# Holding a mixed surface: a binder for a hydrogenase maturation protease

The target is a hydrogenase maturation protease from Chloroflexota. The site poses a mixed chemical problem. Oily and aromatic side chains sit beside an acidic residue, two glutamines and stretches of exposed backbone. A binder has to cover the greasy parts, answer the charge and satisfy the polar groups, all in one pose.

Nobody has measured binding here: the structures and the effects of every mutation come from a structure prediction model.

Target sequence: MCETLIIGIGNPIRGDDALGWASVEALNAHDLPPYTRTLCVQQLTMDLVEEVAAAQRVFFIDARAAEPPGALHVEHITPDTCLETHLTHFFDPRTLLAAVQALYGHHPPATLFSINTTAFAYGAPISPPVQRALPELLCRVRHALRSKTPQEAQSGH

Starting binder, a 90-residue minibinder: MRASERVFFEEANRLVRKAREFVDRHGFDYKARLYRNANGELILALEIFRDGMMLFALLLQDGKIHAAFSPRDPEESRRLLMEFLREVER

Predicted complex (target, then binder):
């Protein structure tokens, strides 16, 4: 039974695309709350559907290919509401949640933590703007981990 | 077998055959998984991989194909998805 599932996404040898994995590594360097699981993947696939469906909440951590570099985003996300055959789109966290909903009839609440970057060169280290933003991203993740899950909040007096 | 399930399996088998042809031509791999959801509906999930990295995925549900491509190599992944969809649609 998993209360919080944290998924770090990206290619760890591709500059700032390492953000998700680096974040998970930093989180694992300290004690996490009980029933917290972490996972690093290069990409989202259908392999994750069962595990996401079983979690009480999910945190995704990913680089965001956008300007300005270093801008931090914390987004509560829901499934892509439209799985139309005439549209093609990214297999992203919202698409994964839509697959979970289609297959299990429900999905966990989910939050996407990301930092803007344009630096994806293979072999490059994490860029200075992203490195500067990383402590705040980790702070926001740790703060969210200490908050009650939506289910716990609903079950309060 | 229900008539709706027969139609589903005919479409699912055709998609898997197209996936096999596609991966053989490109030197890729695929995974096909059959699900039955909480409402009893059959769903086929089909994923195409290059060297262990997913390029794109499709779900067949209720006679419709829902498709998404990998954001990790988006230009090529989208191109390959569109190539596959054209072959599926004849």
């Amino acid at each position: 039974m998993c209360e919080t599932l944290i998924i770090g996404i990206g290619n760890p040898i591709r500059g700032d695309d390492a953000l998700g994995w680096a974040s998970v590594e930093a989180l694992n360097a300290h004690d996490l709350p009980p029933y917290t699981r972490t996972l690093c993947v290069q990409q989202l696939t259908m392999d994750l559907v069962e595990e996401v469906a079983a979690a009480q909440r999910v945190f995704f951590i990913d680089a965001r290919a956008a300007e300005p570099p270093g801008a931090l985003h914390v987004e509560h996300i829901t499934p892509d509401t439209c799985l139309e055959t005439h549209l093609t789109h990214f297999f992203d966290p919202r698409t994964l949640l839509a697959a979970v909903q289609a297959l299990y009839g429900h999905h966990p609440p989910a939050t996407l933590f990301s930092i803007n970057t344009t630096a994806f060169a293979y072999g490059a280290p994490i860029s200075p703007p992203v490195q500067r933003a990383l402590p705040e991203l980790l702070c926001r993740v740790r703060h969210a981990l200490r908050s009650k899950t939506p289910q716990e909040a609903q079950s309060g007096h | 077998m229900r008539a709706s399930e027969r139609v589903f399996f005919e479409e699912a088998n055709r998609l898997v055959r197209k996936a096999r042809e596609f991966v053989d031509r490109h030197g890729f791999d695929y995974k096909a998984r059959l699900y039955r959801n909480a409402n009893g509906e059959l769903i086929l999930a089909l994923e195409i991989f290059r060297d262990g990295m997913m390029l794109f995925a499709l779900l067949l549900q209720d006679g419709k194909i829902h498709a998404a491509f990998s954001p990790r190599d988006p230009e090529e992944s989208r191109r390959l998805l569109m190539e596959f969809l054209r072959e599926v649609e004849r």

In the starting model, four binder strands, a loop and a helix face the target. Strand 1 lies near the target's Met46, Asp47 and Leu103, strand 3 meets Gln43 and Phe91, and strand 4 runs along His89 to Phe91. This design is the first incumbent, and each mutant is compared with the incumbent of its moment.

## Strands 3 and 4 against the glutamine and phenylalanine loops

The first mutant carries A68L, in strand 4. Computed binding goes down sharply, and the incumbent stays. Ala68 packs against the target's His89 and Phe91; with leucine, the model cannot settle on a reliable placement. The larger side chain may be too big for the space alanine fills.

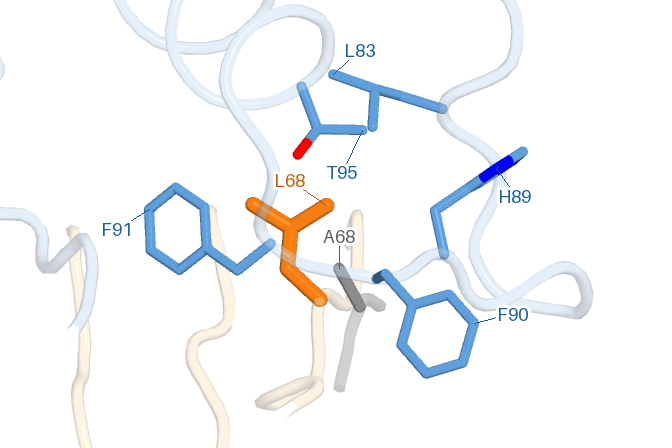
A68L, with the old side chain in gray, the new one in orange and target residues, including His89 and Phe91, in blue. The close-ups each come from a single predicted structure, whose polar contacts are dashed; the discussion ignores those that don't recur across predictions.

In strand 3, the next mutation is M53R. The mutant is expected to be a far weaker binder and is not kept. Met53 packs on the target's Gln43, whereas Arg53 only grazes Gln42 and Gln43. Ala68 also loses its packing on His89, and Ser70 its hydrogen bond to Gln43. A likely reason is that a charged side chain replaces an apolar one that was packing well.

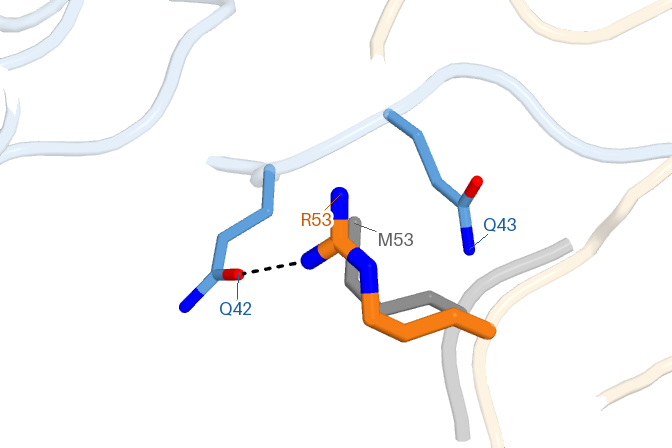
M53R beside the target's Gln42 and Gln43.

K64R and R72Y come together in the following mutant, which is predicted to bind much worse, so the incumbent holds. Lys64, in strand 4, has no steady target contact, while Arg72, in the loop after it, forms a salt bridge with the target's Asp17. Tyrosine cannot carry that charge pairing, but the new pose is unreliable, and the contacts do not show which mutation matters.

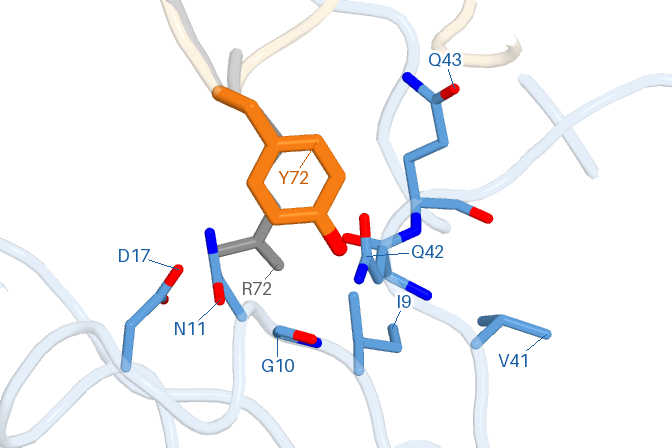
R72Y laid onto the earlier pose, near the target's Asp17, Gln42 and Gln43.

Strand 4 changes again with I65R and A68W. This mutant comes out far behind in the prediction and is dropped. Ile65 makes no steady contact with the target; Ala68 packs on His89 and Phe91 as before. Again no dependable pose emerges. Tryptophan's bulk at 68 is a plausible cause, though I65R could contribute.

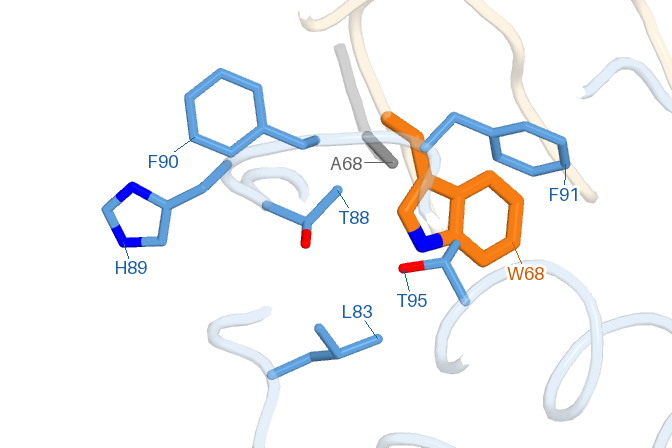
A68W near the target's His89, Phe90 and Phe91.

## Strand 1 and the turn beside Leu103

Y35F removes a single hydroxyl from strand 1, yet computed binding goes down by a large margin, and the incumbent remains. Both Tyr35 and Phe35 pack on the target's Leu103. Elsewhere, Ser70 loses its hydrogen bond to Gln43, and Glu47 no longer sits close to the like-charged Asp47 of the target. The contacts at position 35 do not explain the size of the drop.

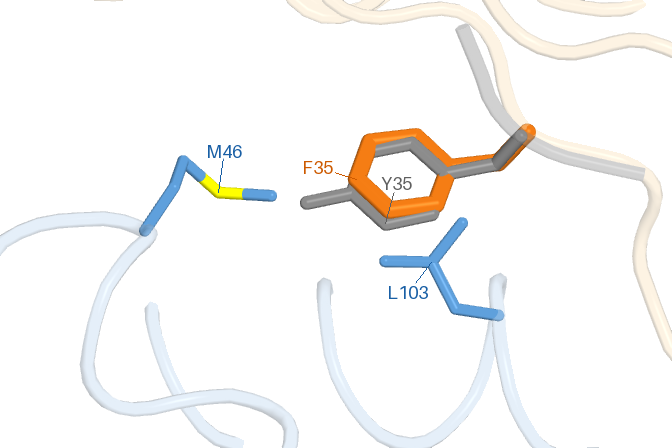
Y35F beside the target's Met46 and Leu103.

Next to strand 1, in the loop, comes A38P. This mutant is predicted to bind better and becomes the incumbent. Ala38 makes only marginal contact with the target's Leu103 and Tyr104; Pro38 packs on Tyr104 and Gly105. The gain probably reflects the larger apolar surface of proline.

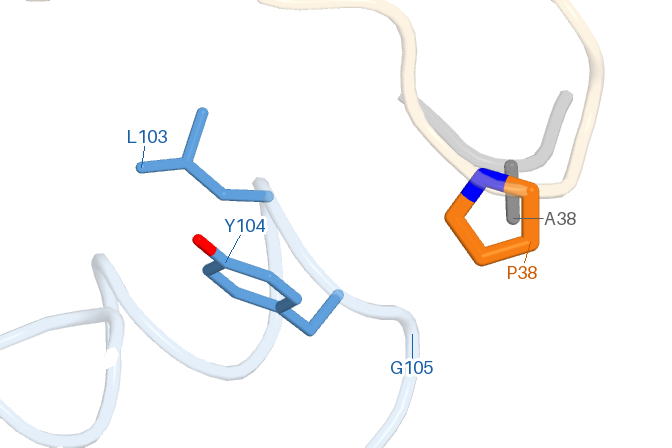
A38P beside the target's Leu103, Tyr104 and Gly105.

With Pro38 in place, R33L and R36K are made together in strand 1. The mutant is expected to be a much weaker binder, and the incumbent is unchanged. Arg33 packs on the target's Met46 and pairs with the charge of Asp47, while Arg36 only brushes Leu103. The new pose is too uncertain to read. Leucine's inability to pair with Asp47 may be part of the cost, but the two mutations are not separated.

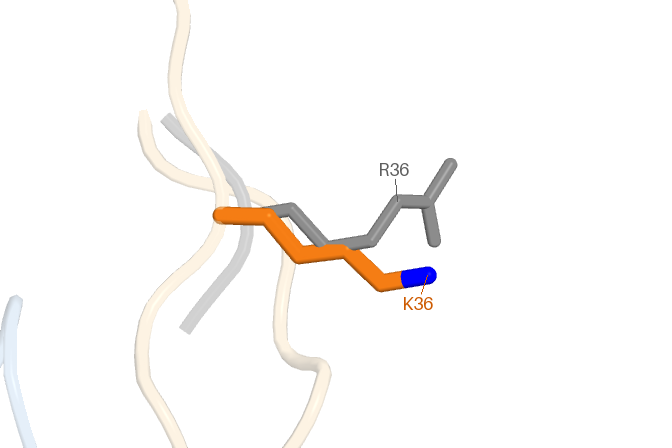
R36K laid onto the earlier pose, with no target residue close enough to be drawn.

The pair N37Y and P38W puts two large aromatic side chains side by side. It comes out far behind in the prediction, and both mutations are discarded. Asn37 packs on the target's Leu103, and Pro38 on Tyr104 and Gly105. The model finds no trustworthy position for the replacements, perhaps because so much added bulk does not fit; which one is at fault stays open.

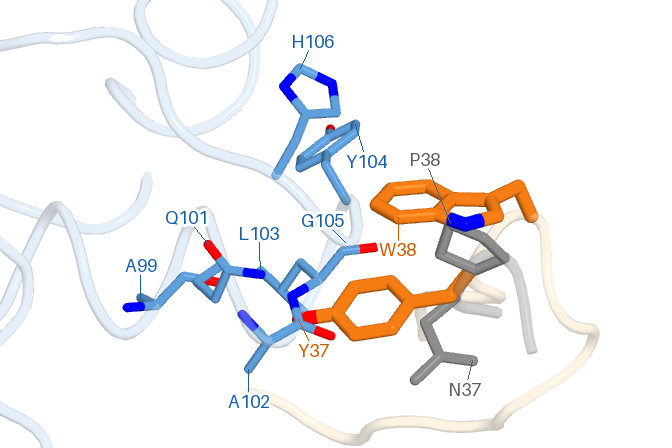
N37Y and P38W laid onto the earlier pose, near the target's Leu103, Tyr104 and Gly105.

## Strands 1 to 3 around Met46 and Asp47

E47L replaces an acid in strand 2 with an oily side chain. Computed binding goes down steeply, and the incumbent stands. The side chain of Glu47 hydrogen-bonds to the backbone of the target's Met46 and packs on that residue, despite lying near the like charge of Asp47. No reliable pose is found for Leu47, which could not make the hydrogen bond in any case.

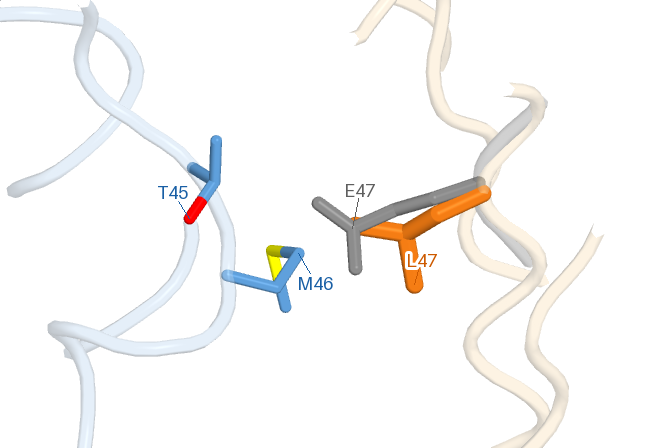
E47L laid onto the earlier pose, near the target's Thr45 and Met46.

A57V, in strand 3, adds a little apolar bulk. The mutant comes out ahead in the prediction and is carried forward as the incumbent, alongside Pro38. Ala57 packs on the target's Phe91; Val57 reaches both Phe91 and Met46. Ala45 now packs on Met46 and Met53 on Gln42, though Ala68 gives up His89. The extra apolar contact is the likely source of the gain.

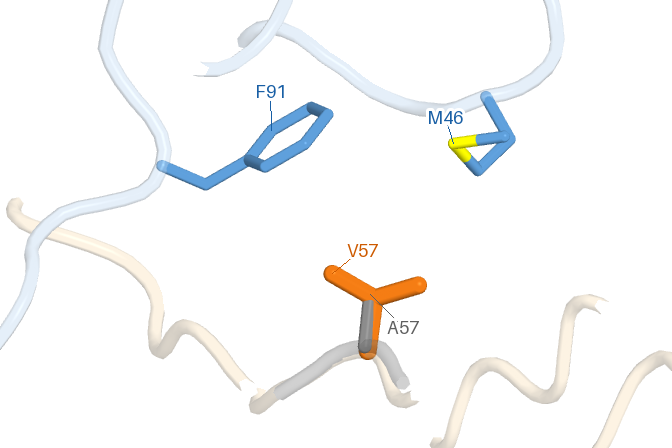
A57V between the target's Met46 and Phe91.

Position 33 returns with R33F alone. The mutant is predicted to bind far worse, so arginine stays. In this incumbent, Arg33 packs on the target's Met46 and Asp47, forms a salt bridge with Asp47 and uses its side chain to hydrogen-bond to the backbone of Met46. Phe33 has no dependable pose. It is uncharged, so losing the pairing with Asp47 is a reasonable explanation.

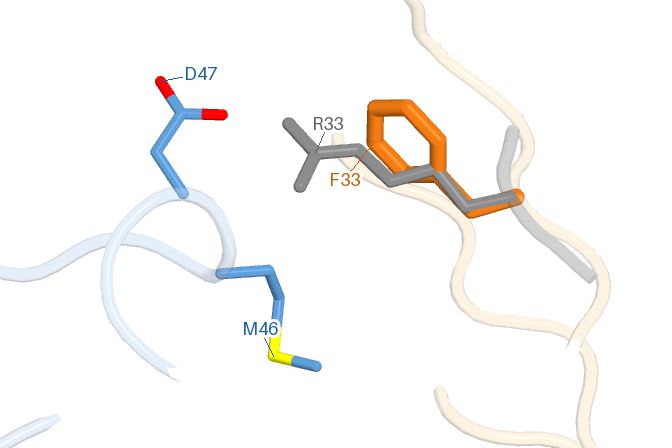
R33F laid onto the earlier pose, near the target's Met46 and Asp47.

E47K swaps the charge at position 47, which might seem to suit the acidic Asp47 of the target. It is nevertheless expected to be a far weaker binder, and the incumbent keeps Glu47. The lysine has no reliable placement. The hydrogen bond from Glu47 to the Met46 backbone may be worth more than relief from the nearby like charge.

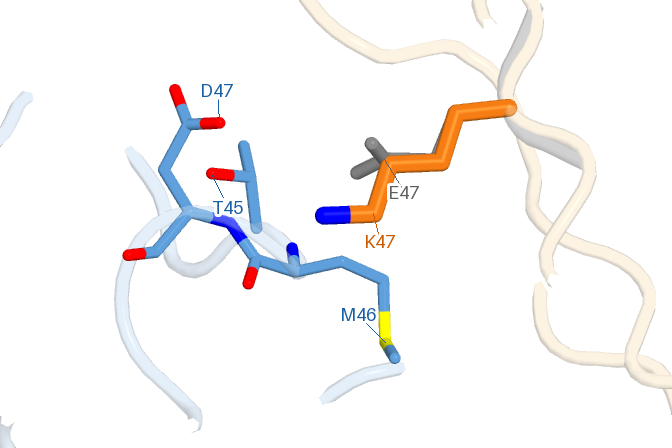
E47K laid onto the earlier pose, near the target's Met46 and Asp47.

E47L is then tested again, now in the incumbent that contains Val57. Once more, computed binding goes down heavily, and the mutation is left out. This time a pose can be read: Leu47 still packs on the target's Met46, but the hydrogen bond is gone. Arg33 loses its packing on Asp47, Ala45 on Met46 and Leu59 on Ala99. Packing alone, it seems, does not replace the polar contact.

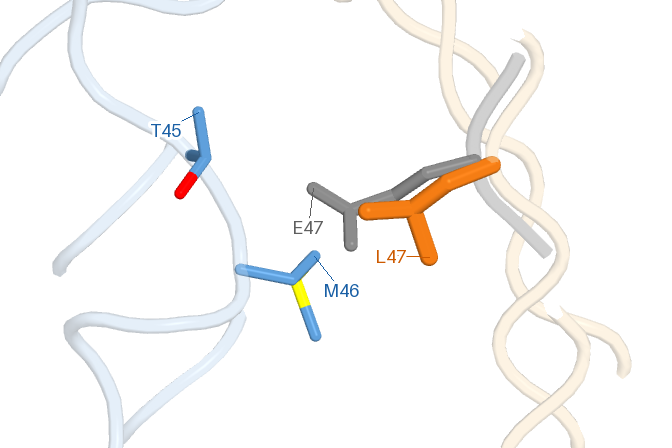
E47L in the Val57 background, beside the target's Thr45 and Met46.

## The loop after strand 4, helix 2 and Tyr35

R72L and R78E remove two positive charges, one in the loop and one in helix 2. Together they are predicted to bind better, and both join the incumbent. Arg72 has salt bridges with the target's Asp17 and Asp62 and a side-chain hydrogen bond to the backbone of Gln42; Leu72 packs on Gln43 instead. Position 78 only skims Thr88 before and after. Ile43 gains packing on Ala102. The contacts do not explain why giving up the salt bridges helps, nor which mutation deserves the credit.

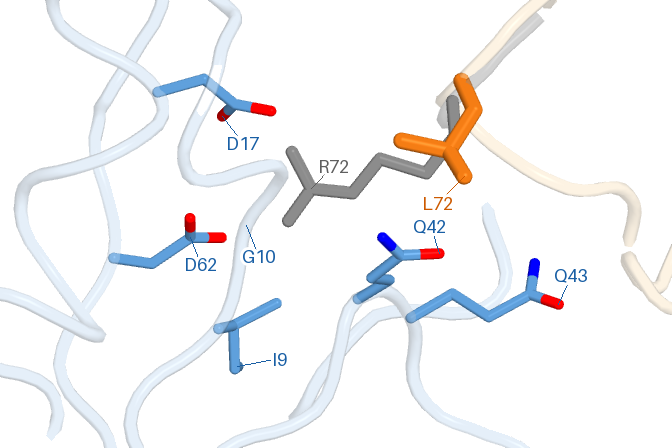
R72L near the target's Asp17, Gln43 and Asp62.

F69A in strand 4 and L85H in helix 2 are combined next. The mutant comes out far behind in the prediction and is rejected. Phe69 packs on the target's Thr88, His89 and Phe90, and its backbone hydrogen-bonds with the backbones of His89 and Phe91. Ala69 keeps no steady contact. Position 85 has none with either residue, so loss of the aromatic side chain is the likelier cause, though not an isolated one.

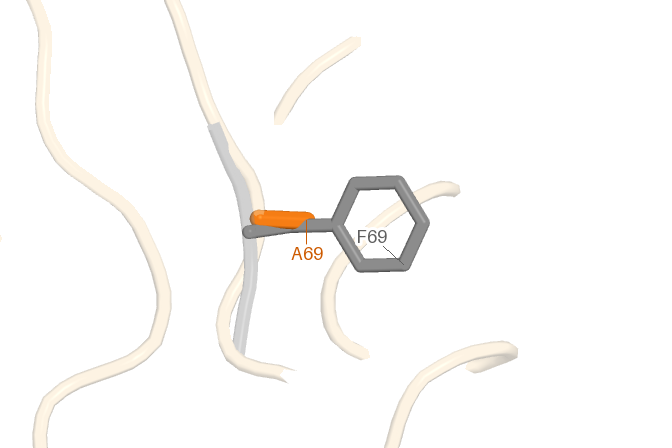
F69A, with the old binder laid onto the new pose and no target residue close enough to be drawn.

Helix 2 then takes P74H and L81I. Computed binding goes down markedly, and neither mutation is kept. Pro74 packs on the target's Phe90, while His74 only just meets Thr88; Leu81 and Ile81 both pack on Thr88. The whole pose shifts: Arg33 and Tyr35 pick up contacts with the target's Glu50, Lys31 loses its salt bridge with Asp47, and Asn37 lets go of Ala102 and Leu103. Replacing apolar proline with a more polar side chain may loosen the hold on Phe90, but the pair cannot be untangled.

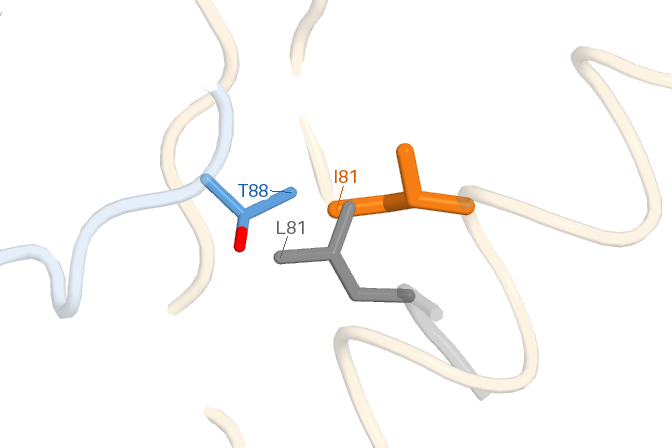
L81I beside the target's Thr88.

Y35S brings the focus back to strand 1. It is expected to be a much weaker binder, and Tyr35 remains. Tyr35 packs on the target's Leu103, which Ser35 scarcely meets. Serine keeps a hydroxyl but is far smaller and has no aromatic ring, a likely reason for the lost packing.

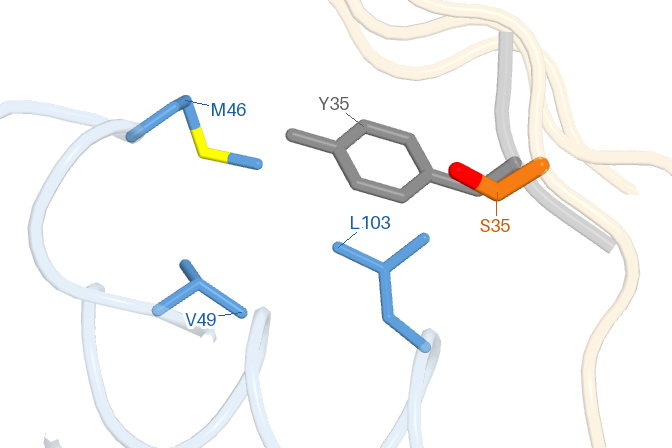
Y35S near the target's Met46, Val49 and Leu103.

The last incumbent is the overall best, carrying A38P, A57V, R72L and R78E, and is predicted to bind far better than the starting design.

Final binder: MRASERVFFEEANRLVRKAREFVDRHGFDYKARLYRNPNGELILALEIFRDGMMLFVLLLQDGKIHAAFSPLDPEESERLLMEFLREVER

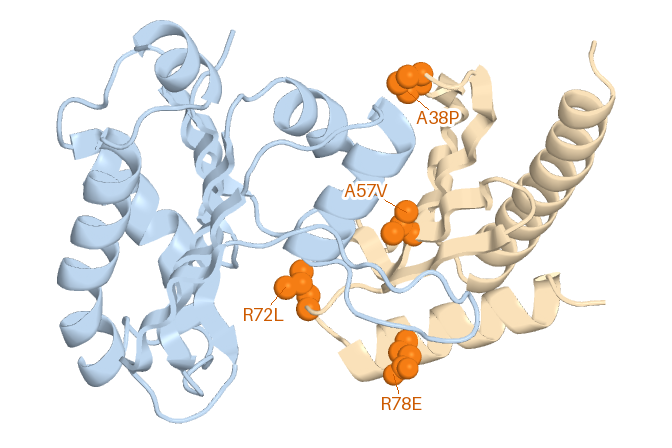
The whole final complex, with the target in pale blue, the binder in pale orange and the side chains that differ from the start as orange spheres.

## What this target wants from a binder

The predictions favor a binder that matches each patch in kind. Near the target's Leu103 to Gly105, they favor tyrosine at 35, where neither phenylalanine nor serine substitutes, and proline at 38. Asn37 is best left alone, although its only replacement came with another mutation.

Around Met46 and Asp47, they favor glutamate at 47, whose side chain bonds to the target's backbone; leucine and lysine both fall far behind. Valine at 57 adds useful apolar contact with Met46 and Phe91. Arginine at 33 is also favored, but with more doubt about the reason, since its contacts are not among the steady ones in the final model.

Along the glutamine and phenylalanine loops, the predictions favor apolar methionine at 53, small alanine at 68 and, less certainly, aromatic phenylalanine at 69 and proline at 74. Leucine at 72 does well alongside R78E, so a salt bridge there does not appear essential.

What to avoid is bulk at 68, charge at 53, and the loss of the polar side chain at 47 in exchange for grease or a positive charge.